# Minibinder substitutions against a bacterial CoA-binding domain-containing protein

The target was a CoA-binding domain-containing protein from bacteria.

Target sequence: MPATPQGQFIDDIAGLRRVLQQTRSIAVVGLSANWNRPSYFAAKYMQTRGYRIIPVNPAYEEVLGEKCYPSLRAIPEPVDMVDVFRRPEEVPAIVDDAIAIGARTLWLQLGVIHPEAAAKAQAGGLDVVMDRCVKIEFARLFGGLNWVGVNTGVISAKRAGRSLPRPGA

Starting binder sequence: MTYKEELNNSFKDFLKKLEFDTSSKTYKENVKDVKEFLKEMEKKYGNKQAVHMQFADMFEEYVENGEKEKADILADWYYDIKKSQ

Predicted complex (target, then binder):
């Protein structure tokens, strides 16, 4: 068993469930405002499932109706997951920032592979998921549930179940 | 037609040719075919992330259409391709 401060590399169903159940906020690094890009589709999907999406991309002021920050360090609130849509060579700097802001999980999206940076994130206390799509894993594991259902709270989305329930509603 | 629409149509055309069957023979052949298809799409579009993300969109479509068994099989194929074991 690793020392308590070191994060885990997550590659199993139980770990993926735990990560997604523990997460409330997701800072999406490299989130494009272009609606036909993968980062937009994945972030929008998670948003519709009740996760708080925090866009991070210096190119934009707003994405998905949320204020977009130029960097992780500029975010004025706690971040549970850092979800990365960037080239692998950019990952080391993002890991440094994710550790600095005290994130719980680093999620490297499909094709974003950097084992050395992943190990550094683990040493900094973050759980790491690598080369996986957050949308695919959520859909596979929870089959259409929203965030409230995922966390085993009362599934009591208001009458207007089309709107996203807020955590703890 | 946007590249996103072309990619979606290509995936739909490819997937409807496959038999969603869990027998060990059919399953292994389908994993091979899906792997080759993904490589072909990566070459055609030059964007590995977009191609693999389209797989997620197909999965979501099966889930939304109530085709949960097909969705599970699709995810299993992708999982075996990604070597996450």
């Amino acid at each position: 068993m690793p020392a308590t401060p070191q994060g885990q590399f997550i590659d199993d169903i139980a770990g993926l469930r735990r990560v997604l159940q523990q997460t409330r906020s997701i800072a999406v690094v490299g989130l494009s405002a272009n609606w036909n890009r993968p980062s937009y589709f994945a972030a929008k999907y998670m948003q519709t499932r009740g996760y708080r999406i925090i866009p991070v991309n210096p190119a934009y002021e707003e994405v998905l109706g949320e204020k977009c920050y130029p960097s992780l360090r500029a975010i004025p609130e706690p971040v549970d997951m850092v979800d990365v849509f960037r080239r692998p060579e950019e990952v080391p700097a993002i890991v440094d920032d994710a550790i600095a802001i005290g994130a719980r999980t680093l999620w490297l999206q499909l094709g974003v592979i950097h084992p050395e940076a992943a190990a550094k994130a683990q040493a900094g206390g973050l759980d790491v998921v690598m080369d996986r799509c957050v949308k695919i894993e959520f859909a596979r594991l929870f089959g259409g549930l929203n965030w409230v259902g995922v966390n085993t709270g009362v599934i009591s989305a208001k009458r207007a179940g089309r709107s996203l329930p807020r955590p703890g509603a | 037609m946007t590249y996103k629409e072309e990619l979606n149509n290509s995936f739909k055309d490819f997937l409807k040719k496959l038999e969603f069957d869990t027998s060990s023979k059919t399953y292994k052949e389908n994993v091979k075919d899906v792997k080759e298809f993904l490589k072909e799409m990566e070459k055609k579009y030059g964007n590995k992330q977009a191609v693999h993300m389209q797989f997620a969109d197909m999965f979501e479509e099966y889930v939304e259409n109530g085709e949960k068994e097909k969705a599970d099989i699709l995810a299993d194929w992708y999982y075996d391709i990604k070597k996450s074991q």

Nothing was measured in a lab: every structure and outcome here is a computed prediction.

## Trial 1: F59G/K82D

Binder Phe59 in helix 3 became glycine, and Lys82 in helix 4 became aspartate. Neither had assignable contacts, because the starting design had no reliable placement on the target. The binder bearing F59G/K82D was predicted to stick less well than the reference (the best design so far, here the starting one). It also lacked a reliable placement, so contacts could not explain the decline.

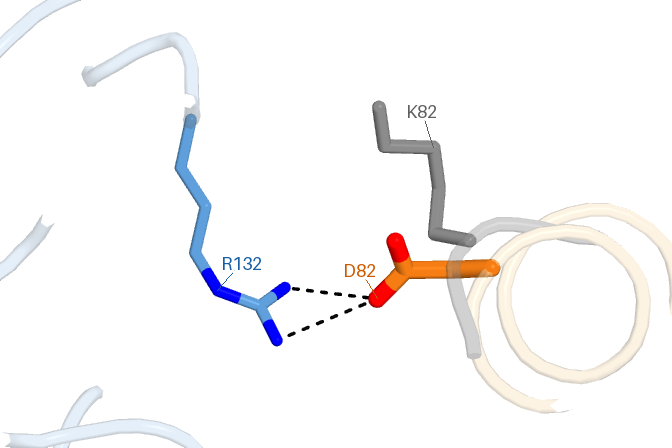
K82D near target Arg132, with the old binder laid onto the new pose (old side chain gray, new one orange, target residues blue). Each close-up shows one of several predicted models, with close polar atoms joined by dashes; a bond that most other predictions lack is treated as absent in the text.

## Trial 2: A75D/Y79K

Binder Ala75 and Tyr79, both in helix 4 and without defined target partners, became aspartate and lysine. Against the reference, predicted binding was far stronger, and A75D/Y79K was carried forward.

The binder now took up a definite position. Its Asp75 formed a salt bridge with target Arg140, while its Lys79 only grazed target Ile13 and Arg140. The charge pair plausibly anchored helix 4, although removing the bulky tyrosine may also have helped.

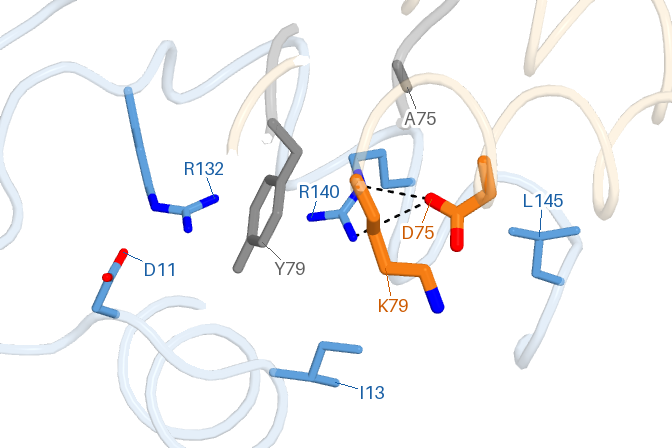
A75D and Y79K with target Ile13, Arg132 and Arg140.

## Trial 3: M53L/D75A

Binder Met53 in helix 3, which nestled among target Pro38, Phe41, Ala42, Cys133 and Lys135, became leucine. Binder Asp75, the partner of target Arg140, reverted to alanine. The variant was expected to bind far more weakly than the reference.

It had no dependable binding position. Alanine could not make the salt bridge, and branched leucine may have fitted poorly where flexible methionine had reached in. Either change could have caused the loss.

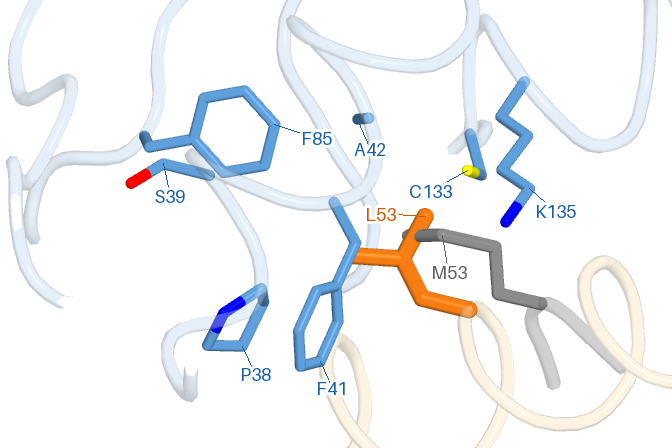
M53L among target Pro38, Phe41, Ala42, Cys133 and Lys135.

## Trial 4: A50E/K79R

Binder Ala50 in helix 3, which brushed target Pro38, became glutamate. Binder Lys79, in light contact with target Ile13 and Arg140, became arginine. With A50E/K79R, the binder was predicted to hold the target less well than the reference.

Its Glu50 skimmed target Asn36, Pro38 and Phe41, and its Arg79 lay close to the like charge of target Arg140. The binder shifted, pulling its Thr2 off target Trp35 and its Tyr3 off target Asn36 and Phe41. Likely causes were charge repulsion, a carboxylate beside nonpolar rings, or both.

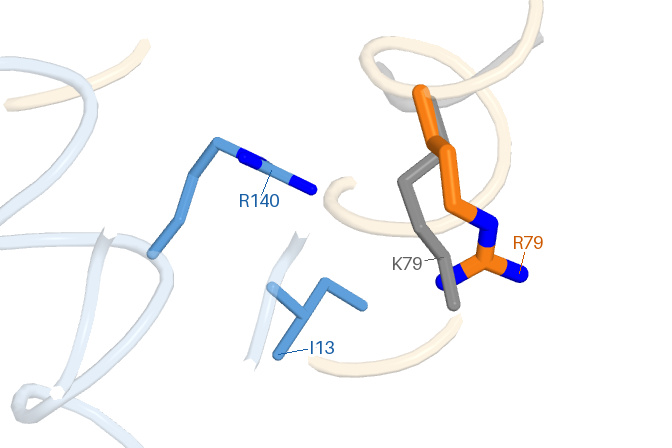
K79R with target Ile13 and Arg140.

## Trial 5: A56W/E60Q

In helix 3, binder Ala56, which sat against target Lys135 and Ile136, became tryptophan. Binder Glu60 became glutamine; it had rested on and hydrogen-bonded to target Tyr45 and formed a salt bridge with target Arg49. Versus the reference, computed binding was far weaker.

No clear docking arrangement remained. Tryptophan was probably too large for the space alanine had occupied, and glutamine, although able to hydrogen-bond, lacked the charge to pair with arginine.

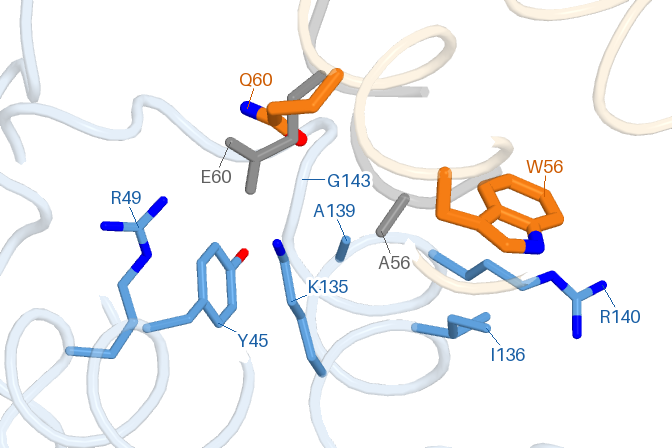
A56W and E60Q with target Tyr45, Arg49, Lys135 and Ile136.

## Trial 6: H52L/M53F

Binder His52 in helix 3, which leaned on target Leu110, became leucine. Binder Met53, in the target patch around Pro38, Phe41 and Cys133, became phenylalanine. This variant was expected to show much weaker binding than the reference.

It could not be placed reliably. Both new side chains were hydrophobic, which suggested that nonpolar character alone was insufficient here. A rigid ring may have crowded the methionine site, or leucine may have replaced histidine's flat face poorly.

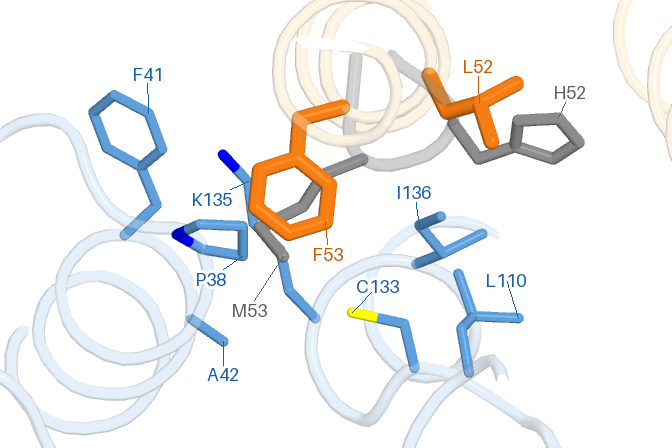
H52L and M53F with target Pro38, Phe41, Leu110 and Cys133.

## Trial 7: H52W/Q85R

Binder His52, against target Leu110, became tryptophan. The binder's C-terminal Gln85, which only just reached target Asp131, became arginine. The binder bearing H52W/Q85R was predicted to stick better than the reference and replaced it.

Its Trp52 kept the contact with target Leu110, its Arg85 formed a salt bridge with target Asp131, and its Tyr78 now lay against target Glu137. The broader ring and the added charge pair were both plausible contributors, but neither was tested alone.

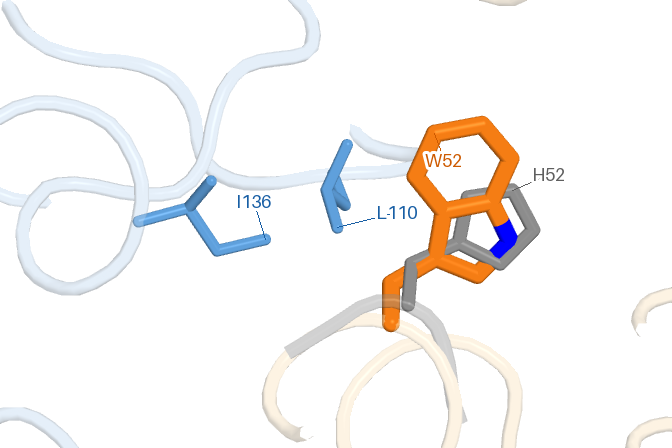
H52W with target Leu110 and Ile136.

## Trial 8: K4M/A71T

Binder Lys4 in helix 1, which lay on target Phe41, became methionine. Binder Ala71 in helix 4, with no consistent target contact, became threonine. Compared with the reference, modelled binding was far weaker.

The variant had no settled position, and the earlier contacts offered little explanation. Lysine may have interacted favorably with the aromatic ring, or beta-branched threonine may have disturbed the binder's own helix.

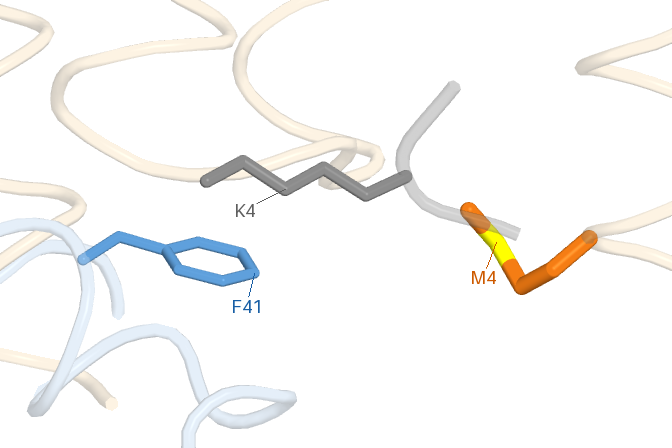
K4M beside target Phe41, with the variant laid onto the earlier design's pose.

## Trial 9: F59T/K82R

Binder Phe59, which covered target Ala139 and Arg140, became threonine. Binder Lys82 became arginine; it had rested on target Arg132 and engaged target Asp131 through a salt bridge and a hydrogen bond to its backbone. The variant was expected to bind much more weakly than the reference.

Binder Thr59 made no lasting target contact. Binder Arg82 kept the hydrogen bond and packing, but lost the salt bridge and put its charge near target Arg132. Binder Ala56, Val63 and Tyr78 also lost their packing against target Lys135, Gly143 and Glu137, respectively. The missing ring and the repulsion may together have loosened both helices.

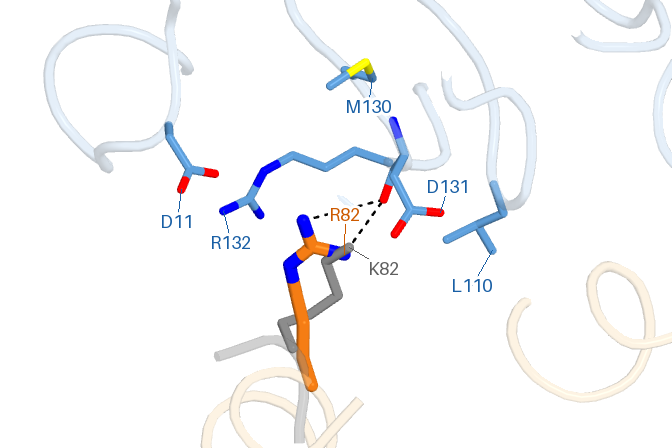
K82R with target Met130, Asp131 and Arg132.

## Trial 10: T2I/E60R

Binder Thr2, in the N-terminal loop against target Trp35, became isoleucine. Binder Glu60, the partner of target Tyr45 and Arg49, became arginine. With T2I/E60R, the binder was predicted to stick far less well than the reference.

No trustworthy placement emerged. Turning a salt bridge into two facing positive charges was the likelier cause, consistent with the decline when glutamine replaced the same glutamate, though a second substitution was present each time.

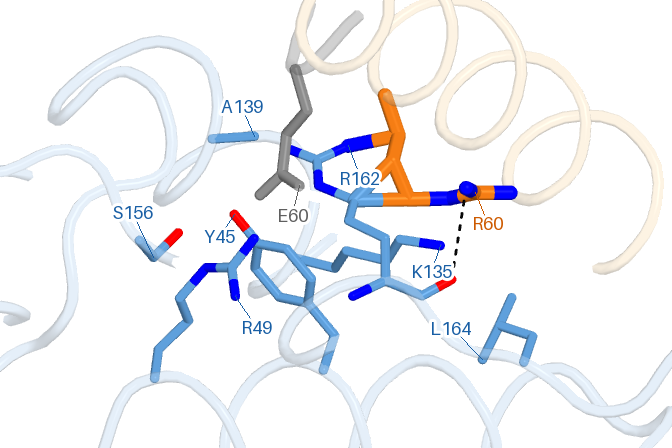
E60R with target Tyr45, Arg49, Lys135 and Ala139.

## Trial 11: F55Y/D57R

In helix 3, binder Phe55, which grazed target Ile136, became tyrosine, and binder Asp57, salt-bridged to target Lys135, became arginine. Against the reference, predicted binding was far weaker.

The binder lost its defined position. Charge reversal beside the target lysine offered the simplest explanation, although the added tyrosine hydroxyl might also have been costly near a nonpolar side chain.

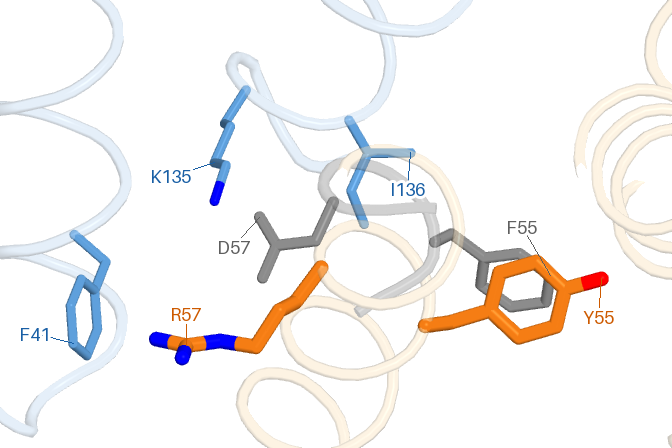
F55Y and D57R with target Phe41, Lys135 and Ile136.

## Trial 12: M53L/E64M

Binder Met53, seated against target Pro38, Phe41 and Cys133, became leucine. Binder Glu64, farther along helix 3 and without a regular target partner, became methionine. The M53L/E64M variant was expected to show far weaker binding than the reference.

Its position on the target was unresolved. This time M53L came with the Asp75 of the binder intact, strengthening the inference that the patch suited methionine's long, unbranched chain. An indirect effect of E64M remained possible.

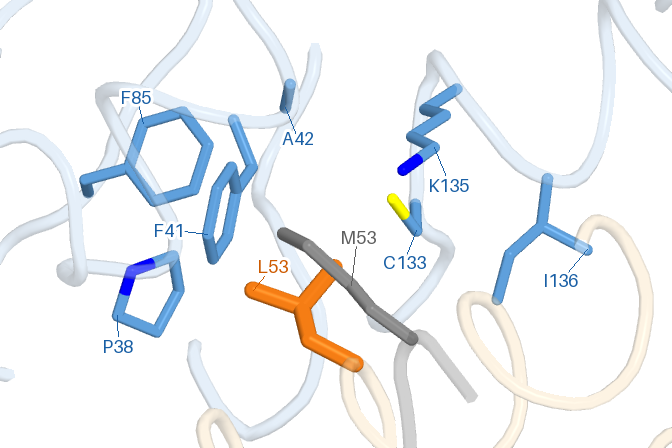
M53L with target Pro38, Phe41, Phe85 and Cys133.

## Trial 13: F59I/R85Q

Binder Phe59, on target Ala139 and Arg140, became isoleucine, and binder Arg85, paired with target Asp131, reverted to glutamine. The binder bearing F59I/R85Q was predicted to hold on far less well than the reference.

It could not be docked with confidence. Glutamine removed the charge needed for the terminal salt bridge, and isoleucine probably lacked the reach and flat surface of phenylalanine.

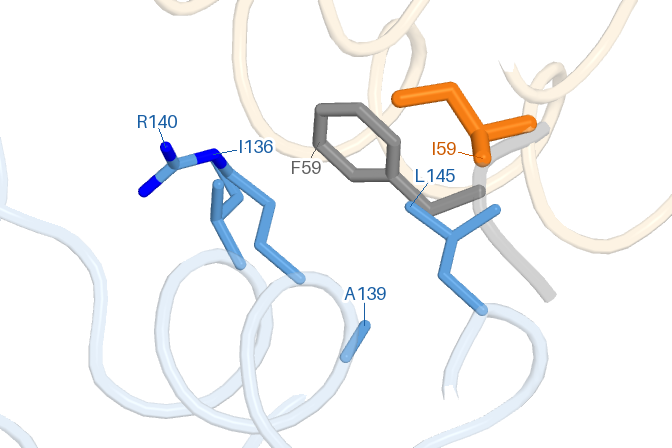
F59I with target Ile136, Ala139, Arg140 and Leu145.

## Trial 14: A50M/K82M

Binder Ala50 and Lys82 both became methionine. The alanine had brushed target Pro38, while the lysine had lain on target Arg132 and made a salt bridge and a backbone hydrogen bond with target Asp131. Versus the reference, computed binding was far stronger, and A50M/K82M was carried forward.

Binder Met50 packed against target Pro38 and Phe41, and binder Met82 stayed on target Arg132. Binder Arg85 now rested on target Asp131 and took over the hydrogen bond to its backbone, despite approaching the positive charge of target Arg132. Binder Thr2 and Tyr3 lost their contacts with target Trp35 and Asn36, respectively. Fuller nonpolar packing may have outweighed those losses, with the terminal arginine compensating for the lysine.

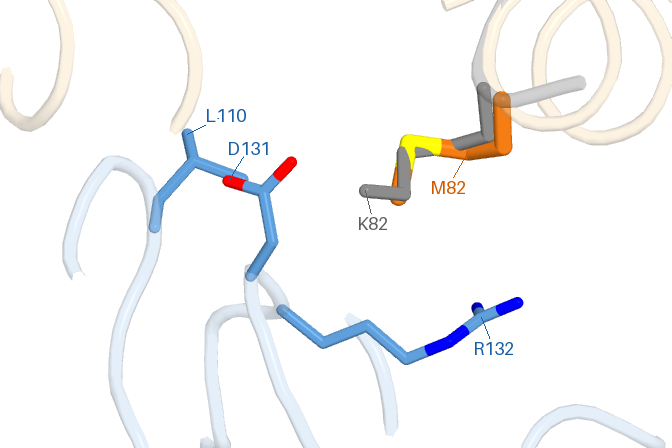
K82M with target Leu110, Asp131 and Arg132.

## Trial 15: W52Y/A56G

Binder Trp52, on target Leu110, became tyrosine, and binder Ala56, against target Lys135 and Ile136, became glycine. The variant was expected to bind more weakly than the reference.

Its Tyr52 still lay on target Leu110, but its Gly56 only skimmed target Ile136 and Ala139. Binder Met82 came off target Arg132, and binder Arg85 lost its packing and backbone hydrogen bond with target Asp131. The smaller residues probably fitted less snugly, and glycine may also have destabilized helix 3.

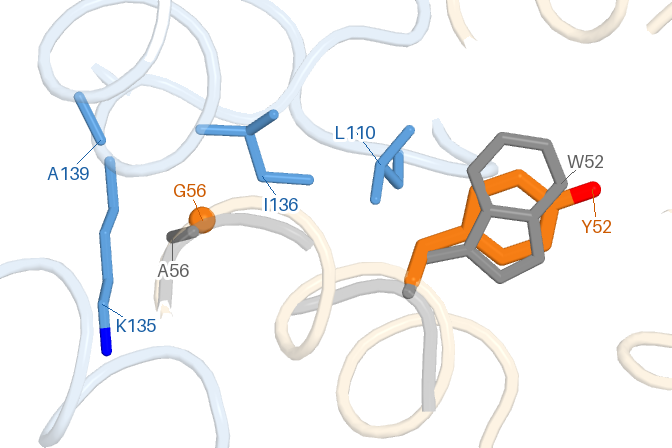
W52Y and A56G with target Leu110, Lys135, Ile136 and Ala139.

## Trial 16: E19F/I73L

Binder Glu19, in a loop, became phenylalanine, and binder Ile73, in helix 4, became leucine. Neither had a persistent target contact. With E19F/I73L, the binder was predicted to stick about as well as the reference, which was kept.

Neither new residue engaged the target consistently, so both positions presumably tolerated these changes because they lay outside the interface.

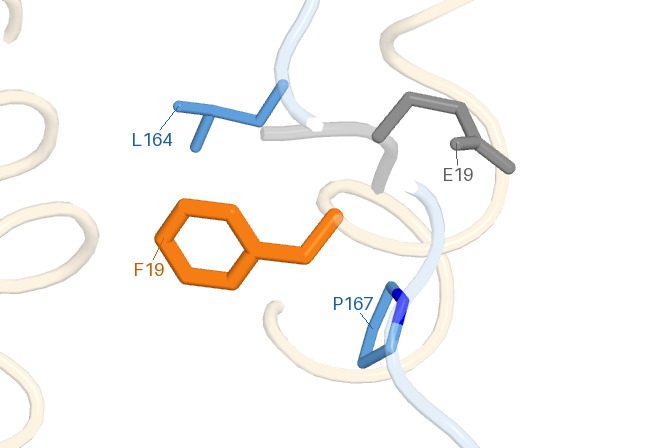
E19F with target Leu164 and Pro167, with the old binder laid onto the new pose.

## Trial 17: K28E/F59M

Binder Lys28 in helix 2, with no stable target contact, became glutamate. Binder Phe59, against target Ala139 and Arg140, became methionine. Compared with the reference, modelled binding was far weaker.

Neither new residue held a target contact, although binder Gln49 gained packing against target Leu110. Methionine, like threonine, failed to keep phenylalanine's contacts, suggesting that the site needed an aromatic face. A contribution from K28E could not be excluded.

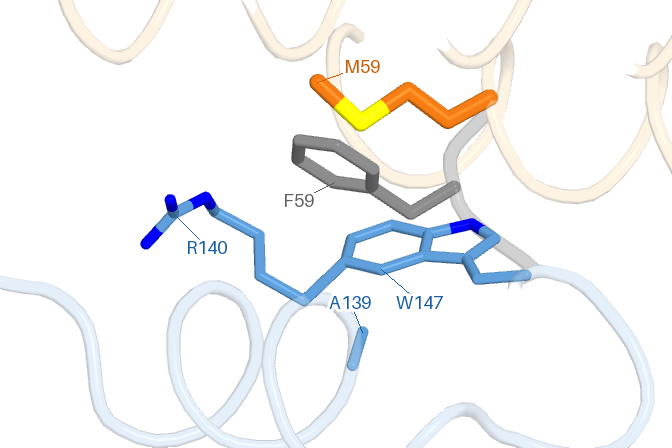
F59M with target Ala139, Arg140 and Trp147.

## Final design: A50M/H52W/A75D/Y79K/K82M/Q85R

The best design came from trial 14 and combined the substitutions of trials 2, 7 and 14. It had a confidently modelled interface and was predicted to bind far more strongly than the starting design.

Final binder sequence: MTYKEELNNSFKDFLKKLEFDTSSKTYKENVKDVKEFLKEMEKKYGNKQMVWMQFADMFEEYVENGEKEKADILDDWYKDIMKSR

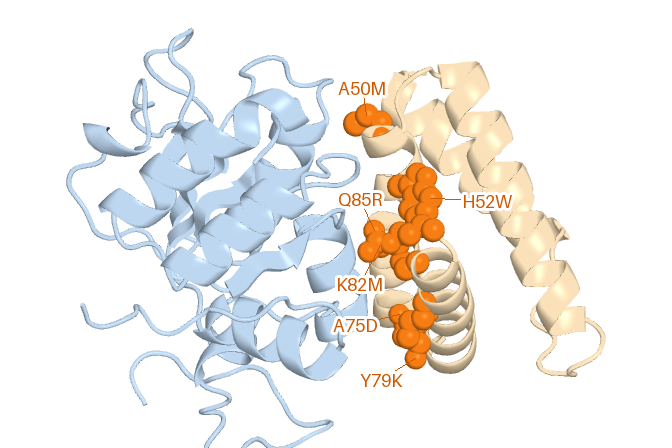
The whole final complex, with the target pale blue, the binder pale orange and the side chains that differ from the start as orange spheres.

## What the predictions favored for this target

The predictions favored an interface carried by binder helices 3 and 4, although paired substitutions left each residue's role an inference. Helix 3 supplied closely fitted nonpolar side chains: binder Met50 and Met53 on target Pro38 and Phe41, binder Trp52 on target Leu110, the small binder Ala56 against target Lys135 and Ile136, and the ring of binder Phe59 over target Ala139 and Arg140.

Complementary charges accompanied this packing. Binder Asp57, Glu60 and Asp75 paired with target Lys135, Arg49 and Arg140, respectively, and binder Arg85 paired with target Asp131. In helix 4, neutral binder Met82 lay on target Arg132, and binder Tyr78, never varied, contacted target Ile136, Glu137 and Arg140.

The predictions argued against neutralizing or reversing those paired charges, placing arginine at binder positions 79 or 82 beside target arginines, and putting an acid at binder position 50. They also disfavored tryptophan or glycine in place of binder Ala56, and replacing binder Met53 or Phe59, even with the other hydrophobic residues tried.